# Shaping a minibinder against a glutathione S-transferase

The target is a glutathione S-transferase from Mortierellaceae: MVQIDAGHFSRDASVELSETLAKPVSYKLMYFPMLSNGATGRDLLAYGGVEWSSVAPADWKSEKNQTPFHLMPLLFVTGENGKTATLAETVVIEHYLAKKFGLLGSNEYEESIIKSLHSSSAAVQNAFAGAVTWNAPEAKAGALGFFTTATLPTWIATHERHLNDNGNNGHYLGDKLSLADIRTANAIEHFATQPESAALMAIINKSVPLTKLRDTVAKHPKMVQWRSGAEYKGFYEGNIAFFANPFAFMT

The starting design is a 67-residue helical minibinder: MKEFLLKVKEEFEKTGDIDEALKFIYKEYKKSKDPDIAILLSNVMKMAFMRGKNDEDFEIYLKSLLK

Predicted complex (target, then binder):
Amino acid sequence: MVQIDAGHFSRDASVELSETLAKPVSYKLMYFPMLSNGATGRDLLAYGGVEWSSVAPADWKSEKNQTPFHLMPLLFVTGENGKTATLAETVVIEHYLAKKFGLLGSNEYEESIIKSLHSSSAAVQNAFAGAVTWNAPEAKAGALGFFTTATLPTWIATHERHLNDNGNNGHYLGDKLSLADIRTANAIEHFATQPESAALMAIINKSVPLTKLRDTVAKHPKMVQWRSGAEYKGFYEGNIAFFANPFAFMT
Amino acid sequence: MKEFLLKVKEEFEKTGDIDEALKFIYKEYKKSKDPDIAILLSNVMKMAFMRGKNDEDFEIYLKSLLK
């Protein structure tokens, strides 16, 4: 399944692969059958209206050492000539797709704003994982307490300011969907699907601007089309099931 | 705790697989609720799910704890 040359980038083919990336291509996004760090890339691909599919590794245990960082997601980009470029790292994949589909704003500064907001929302999701999800069981309650009284409220307050600065219209910038909108909405969906969701969502749901952003993304016609399908619903249910008992997926 | 780590090493050596070691640690944590095992569990979960550690990296980590 994985076609990365024993975990090494294809440096010698860089010119050819760059040309492949510049032309019409088809996409495969490799990730586990859940939301988490796969959700935004799939939303971007669905938004783009391109030829794409979700794939899971046949045997991740045996395949992971053949990837650049032993991690997913991976994006496989295949040109008409049959050549495939592999992109690694969640942020890189999401930036690449957002640029390809016109979701990085209208100029260089708008792009920097969108990337800043994107990074902040990816970071709060990752902070939750490190501090709470994968903490020792006895330490989770205290870590959740700190997350919900300090980390999450700070993220909410700063992002609310930026949404209010844009007139609280459901977007961070102008009246158009951006990568930042999608990534923030998916951070919220991640929190909504965690075992701790009652505590997290009680706080997030008090934010009118963030709730409006989440709803605006969910109501976008391309998102309705994608998210109403059985495949997305399976990823959503898979996210809930995995985080409720990760060890059930290892037995 | 050193005695438990030796058991984890024995279980890991049966398969060479961090996932099987992780299942063993979780199973023993459920029985004992030992807070030291819980800390080990958290660290190994982070290695397995967040940091991309492979079986070789886990073996090195385990050896460092047994020193």

The site centers on the target's W134 and on its F242, F247 and M250, with K61, K64, N65 and E138 forming a polar rim. The binder meets it through helices 2 and 3 and neighboring loops. Every structure and binding outcome here is computed, and none has been measured. Each trial makes substitutions in the current lead, the best design so far, and is compared with it.

## The facing sides of helices 2 and 3

What happens to binding when helix 3 receives P35K and S42D? It is predicted to go down. The binder's P35 has no steady target contact, but its S42 hydrogen-bonds to the backbone of target W134 and A136 and rests against N135 and A136. The variant cannot be placed reliably on the target. Aspartate may put charge where water cannot easily reach it, though losing the proline could also matter.

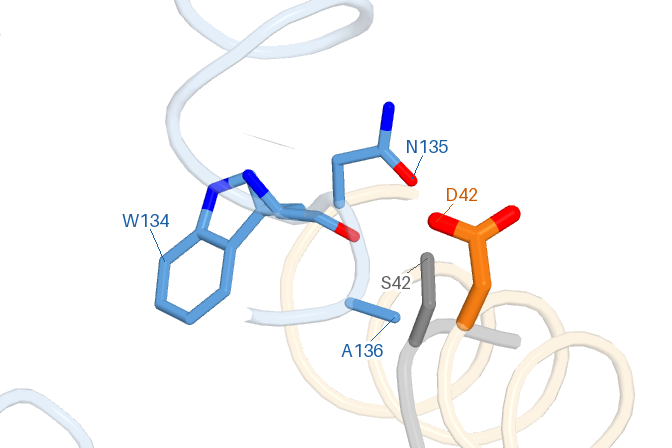
S42D beside target W134, N135 and A136, with the old side chain gray, the new one orange and target residues blue. The close-ups each come from a single predicted structure, whose polar contacts are dashed; the description keeps to bonds found in a majority of the models.

If a variant with L22E, K23T and K46V were built, would it beat the current lead? Probably not; it is predicted to fall short. On binder helix 2, L22 lies against target F247 and M250, while K23 touches M250 and T251 and hydrogen-bonds to the M250 backbone. On helix 3, K46 leans on target W134. No dependable binding arrangement emerges for the variant. Glutamate seems ill suited to that greasy surface, but the shorter threonine and valine may contribute too.

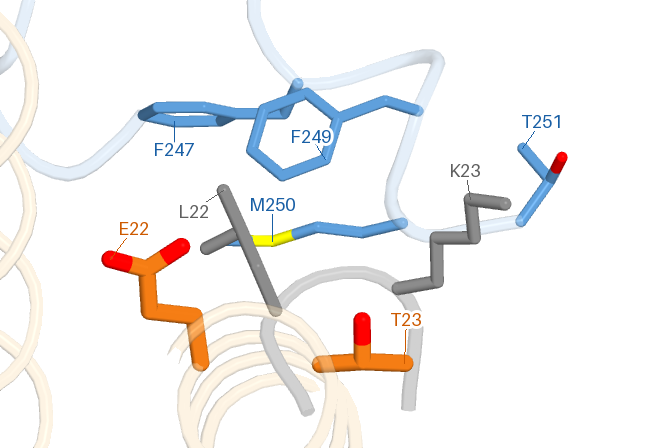
L22E and K23T near target F247, F249, M250 and T251.

How would you characterize the effect of K46L with F49Y? Predicted binding is impaired. Both helix 3 residues originally touch target W134, and F49 also reaches F242 and M250. The variant's position is too uncertain to assign new contacts. Tyrosine may push a hydroxyl into nonpolar surroundings, and leucine lacks the reach and charged tip of lysine.

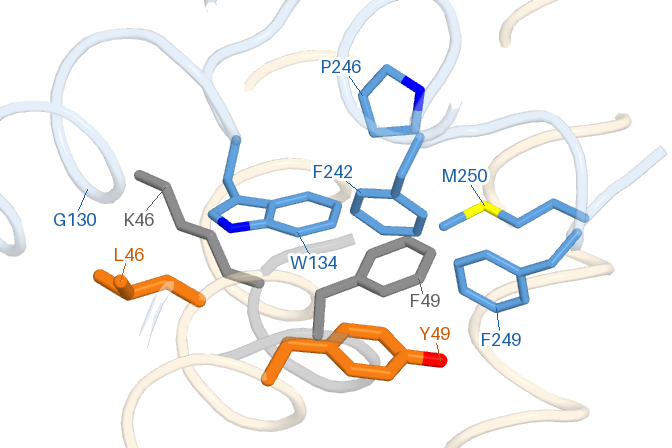
F49Y and K46L near target W134, F242 and M250.

Is a variant with A38Y, M45W and K46I a stronger or weaker binder? Much weaker, by prediction. In binder helix 3, A38 skims target A136, P137 and E138, M45 fits against W134 and F247, and K46 borders W134. The variant finds no convincing fit. Large rings replacing alanine and flexible methionine could crowd the interface, though no single substitution can be blamed.

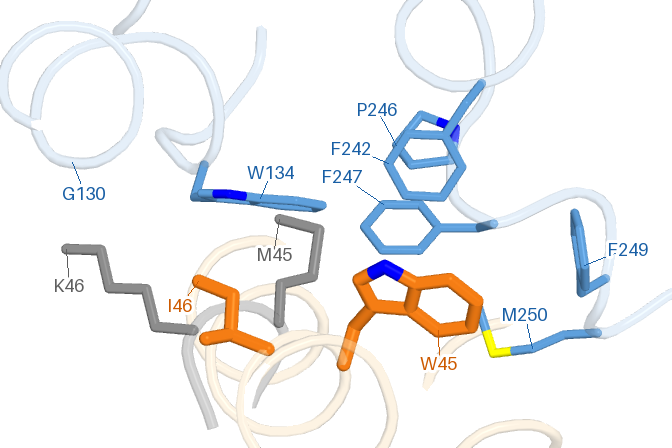
M45W and K46I near target G130, W134 and F247.

## Helix ends and flanking loops

What happens to binding with K23L, R51M and E56K? It is expected to go up. Binder L23 gives up the lysine's hold on target M250 and T251 and only grazes F247. At the end of helix 3, M51 brushes target L71 just as arginine does, and position 56 in helix 4 makes no steady contact either way. These contacts do not explain the gain. The variant becomes the current lead, carrying all three substitutions forward.

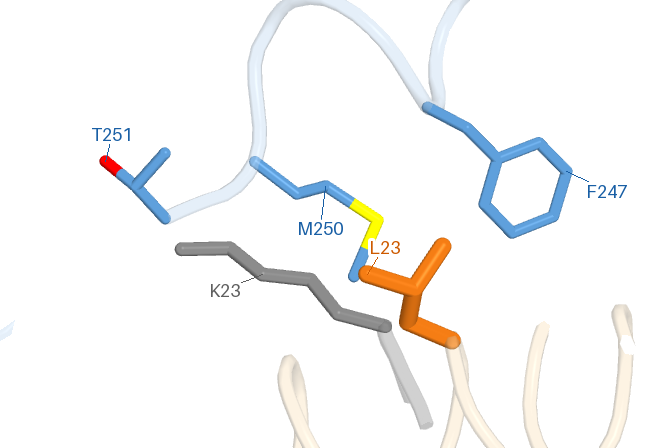
K23L beside target F247, M250 and T251.

Would adding K33Q and M50F beat this new lead? Probably not; the prediction puts it behind. In the current lead, the loop residue K33 forms a salt bridge with target E138, which neutral glutamine hardly reaches. On helix 3, F50 covers the same target residues as methionine: A129, G130 and W134. The lost charge pair is the more visible explanation, although the stiffer ring might also fit less well.

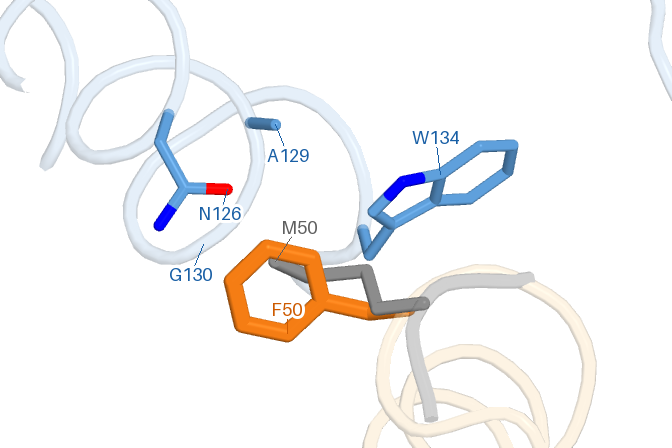
M50F beside target N126, A129, G130 and W134.

How should we describe the outcome of F49A, M50F and M51S? Computed binding is severely impaired. These consecutive helix 3 residues face target W134, F242 and M250 from position 49, A129, G130 and W134 from position 50, and, faintly, L71 from position 51. The variant has no trustworthy placement. Alanine removes an entire ring from the nonpolar center, a plausible cause that cannot be separated from its companions.

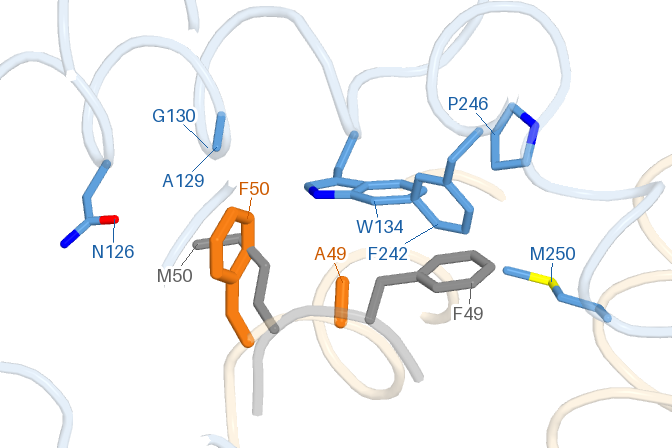
M50F and F49A near target G130, W134, F242 and M250.

Does F49I with K53N make a stronger or weaker binder? A weaker one is predicted. Binder I49 still meets target W134 and M250 but no longer reaches F242. In the following loop, N53 keeps the hydrogen bond to target K64, which comes from the binder's backbone. The lost F242 contact suggests that being hydrophobic is not enough at position 49, and that length and shape matter too.

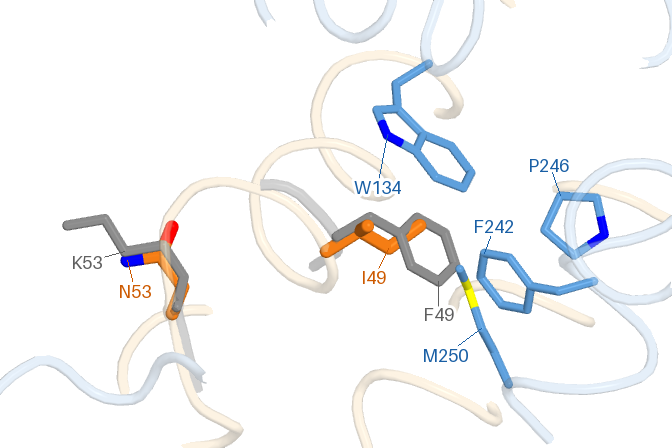
F49I and K53N, with target W134, F242, P246 and M250.

Where does binding go when helix 3 takes A38S and K46Y? It drops sharply in the prediction. Binder S38 gains a hydrogen bond to target E138, where alanine only skims A136. Y46 lies against target W134 but lacks the hydrogen bond to the G130 backbone that K46 makes in this lead. Binder M50 also loses G130, while L23 gains T251. The new contacts apparently fail to offset the disturbance around G130.

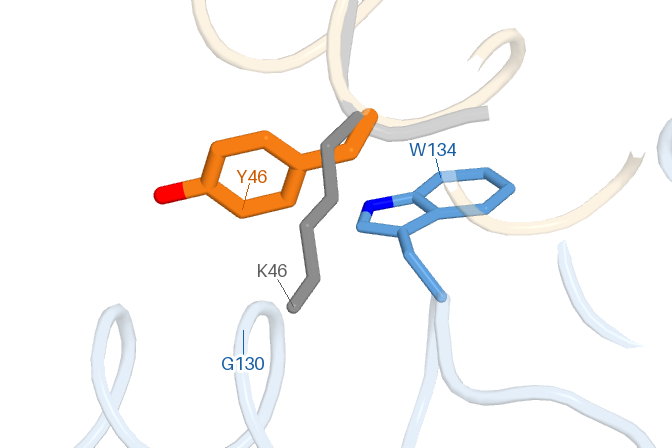
K46Y beside target G130 and W134.

Suppose L23D, K33M and L41Q were made together: would they outdo the current lead? Probably not; they are expected to fall far short. Here binder L23 lightly touches target F247, K33 pairs with E138, and L41 in helix 3 grazes P137. The variant's binding geometry is unresolved. Methionine cannot keep the salt bridge, and swapping leucines for polar residues may disturb the interface or the binder's own helical packing.

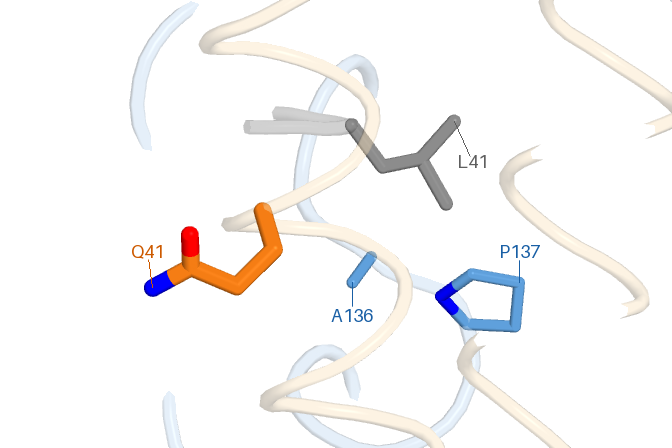
L41Q near target A136 and P137, with the variant overlaid on the current lead's pose.

## Around the target's K64 and M250

What is the binding outcome of A48K with K53F? Predicted binding improves. Position 48 in helix 3 trades a glancing contact with target K64 for equally light ones with L71 and M250, and F53 retains the loop's backbone hydrogen bond to K64. Elsewhere, binder L23 settles against target F247 and M250, and M45 gains M250, while L22 loses F247. The benefit may come from this repacking, or from removing a positive charge near K64. Both substitutions stay in the new current lead.

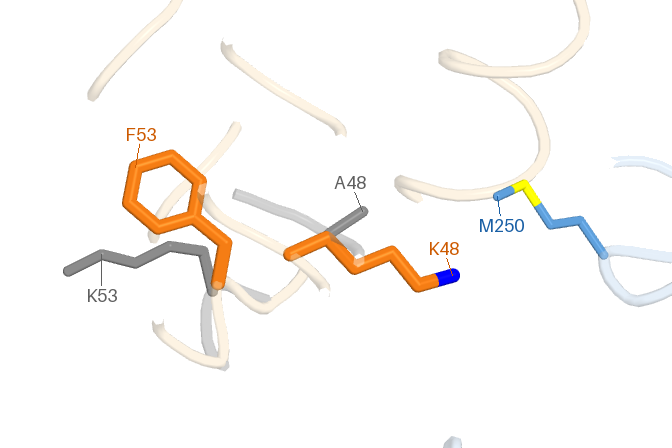
K53F and A48K, with target M250.

Is the variant with L22V and Y26I, both in helix 2, stronger or weaker? It is modeled as far weaker. Binder V22 keeps leucine's contact with target M250, but I26 merely brushes F247 and M250, where tyrosine sits firmly against F247. Other binder residues lose partners too: L23 loses F247, Y29 loses P137 and F49 loses F242. Smaller, beta-branched side chains, which also suit helices less well, seem to loosen the whole face.

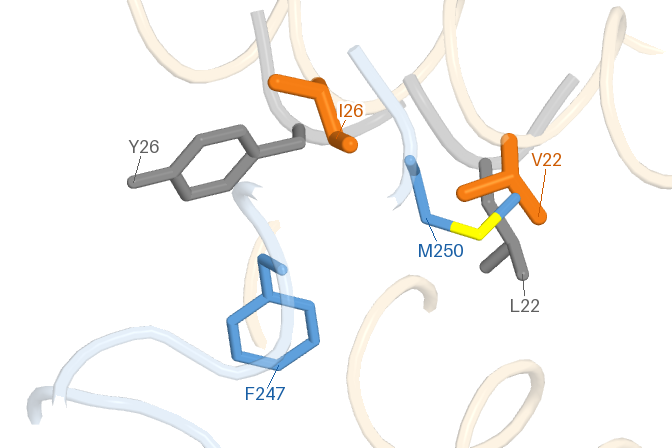
L22V and Y26I beside target F247 and M250.

What becomes of binding with M45H and N54F? It is predicted to fall steeply. In helix 3, H45 touches target W134, F247 and M250, as methionine does. In the loop, F54 exchanges a hydrogen bond to target N65 for packing against K64, N65 and H70. Meanwhile binder L22, L23 and F49 lose M250, F247 and F242, respectively. A polar ring in the nonpolar center, or the missing hydrogen bond, could be responsible.

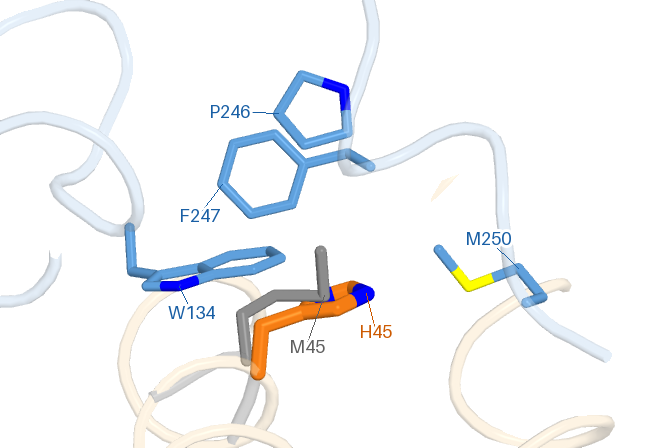
M45H among target W134, P246, F247 and M250.

## From the polar rim to W134

Would a design with D19E, I39M and F53Q surpass the current lead? Probably not; its computed binding is much poorer. In this lead, D19 on helix 2 forms a salt bridge with target K61 and touches M250, whereas E19 keeps only M250. M39 on helix 3 loses a faint contact with target A136, and Q53 loses the backbone hydrogen bond to K64. Binder K48 now sits near the like-charged K64, and M45 loses M250. Weakened anchoring on the target's lysines is a likely reason, even though glutamate preserves aspartate's charge.

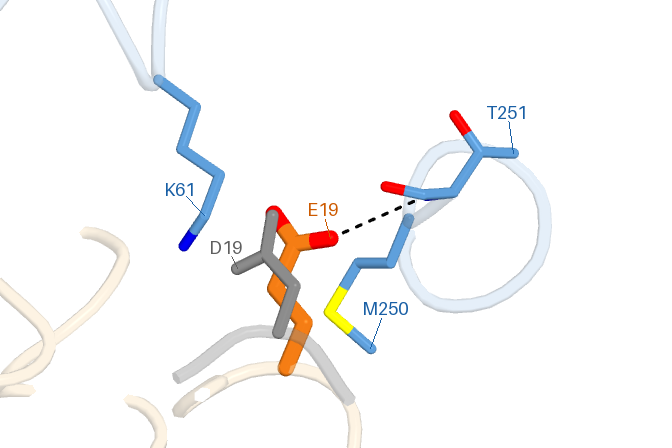
D19E beside target K61, M250 and T251.

How would you sum up K48F with F49M in helix 3? Binding is predicted to be heavily impaired. Binder F48 finds target F249 in place of lysine's light contacts with L71 and M250. But M49 holds only W134, giving up F242 and M250, and binder L23 slips off F247. As with isoleucine, replacing the ring at position 49 goes with losing F242, and a ring next door does not appear to compensate.

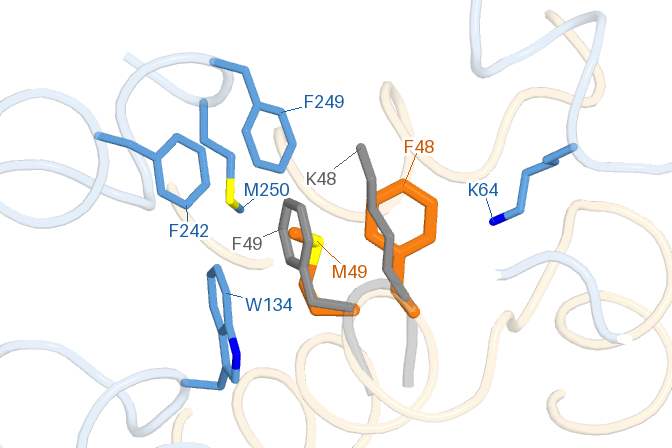
F49M and K48F near target W134, F242, F249 and M250.

Do K46I and F53Y give a stronger or weaker binder? Weaker, according to the prediction. In this lead, binder K46 lies along target W134, whereas I46 barely reaches W134 or G130. Y53 preserves the loop's backbone hydrogen bond to target K64. The shorter side chain's reduced contact with W134 may account for the decline, though the added hydroxyl is not ruled out.

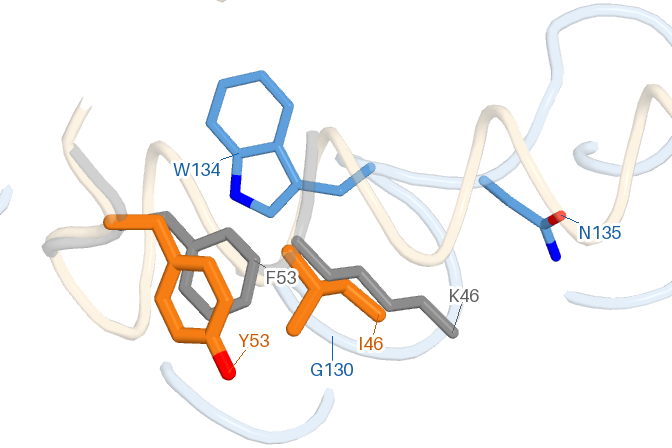
K46I and F53Y, with target G130, W134 and N135.

What happens to binding with E13D and S42W? It is predicted to rise. Position 13 in binder helix 1 has no steady target contact in either form. W42 in helix 3 gives up serine's hydrogen bonds but spreads across target W134, N135, A136, P137 and F247. Binder M45 gains P246 and K46 gains G130, while L23 loses F247 and F49 loses M250. The broad indole surface is the likeliest source of the gain, although it is not tested alone. Both substitutions are kept.

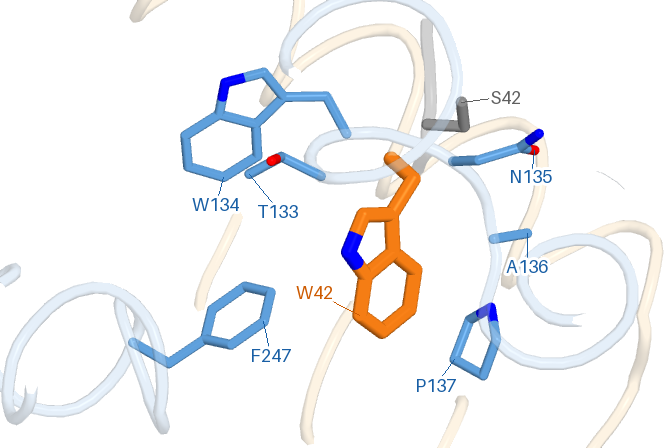
S42W among target T133, W134, N135, A136, P137 and F247.

## The whole interface

The best design overall carries E13D, K23L, S42W, A48K, R51M, K53F and E56K. It has a confidently modeled interface and is predicted to bind far better than the starting design.

Its sequence is: MKEFLLKVKEEFDKTGDIDEALLFIYKEYKKSKDPDIAILLWNVMKMKFMMGFNDKDFEIYLKSLLK

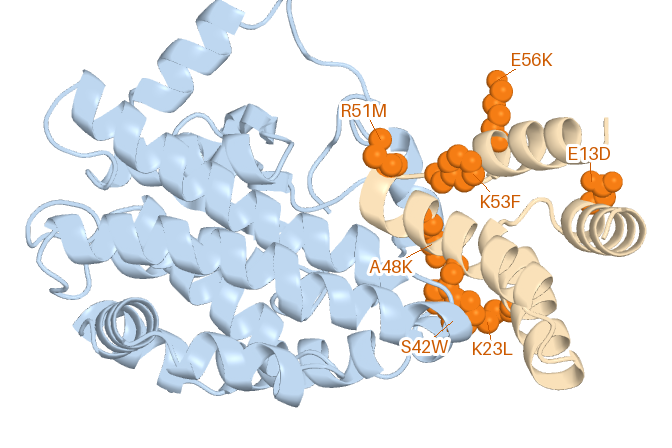
The final complex, with the target pale blue, the binder pale orange and side chains that differ from the start as orange spheres.

The predictions favor a broad nonpolar face against the target's W134, F242, F247 and M250. Binder helix 3 supplies a large ring at W42, flexible methionines at 45 and 50, and F49 reaching to F242, with L41 alongside. Helix 2 adds the leucines at 22 and 23 near target M250 and T251, and the aromatic Y26 against F247. At position 46, lysine offers both a long chain to lay along W134 and a hydrogen bond to the G130 backbone.

At the rim, the predictions favor matched polar partners: binder D17 and D19 near target K61, Y29 and K33 near E138, N54 at N65, and the backbone of F53 at K64. They disfavor acidic residues at 22, 23 and 42, smaller side chains at 26 and 49, hydrophobic replacements for K46, and tryptophan or histidine at 45. Because every trial combines substitutions, each of these preferences is an inference from the pattern of outcomes.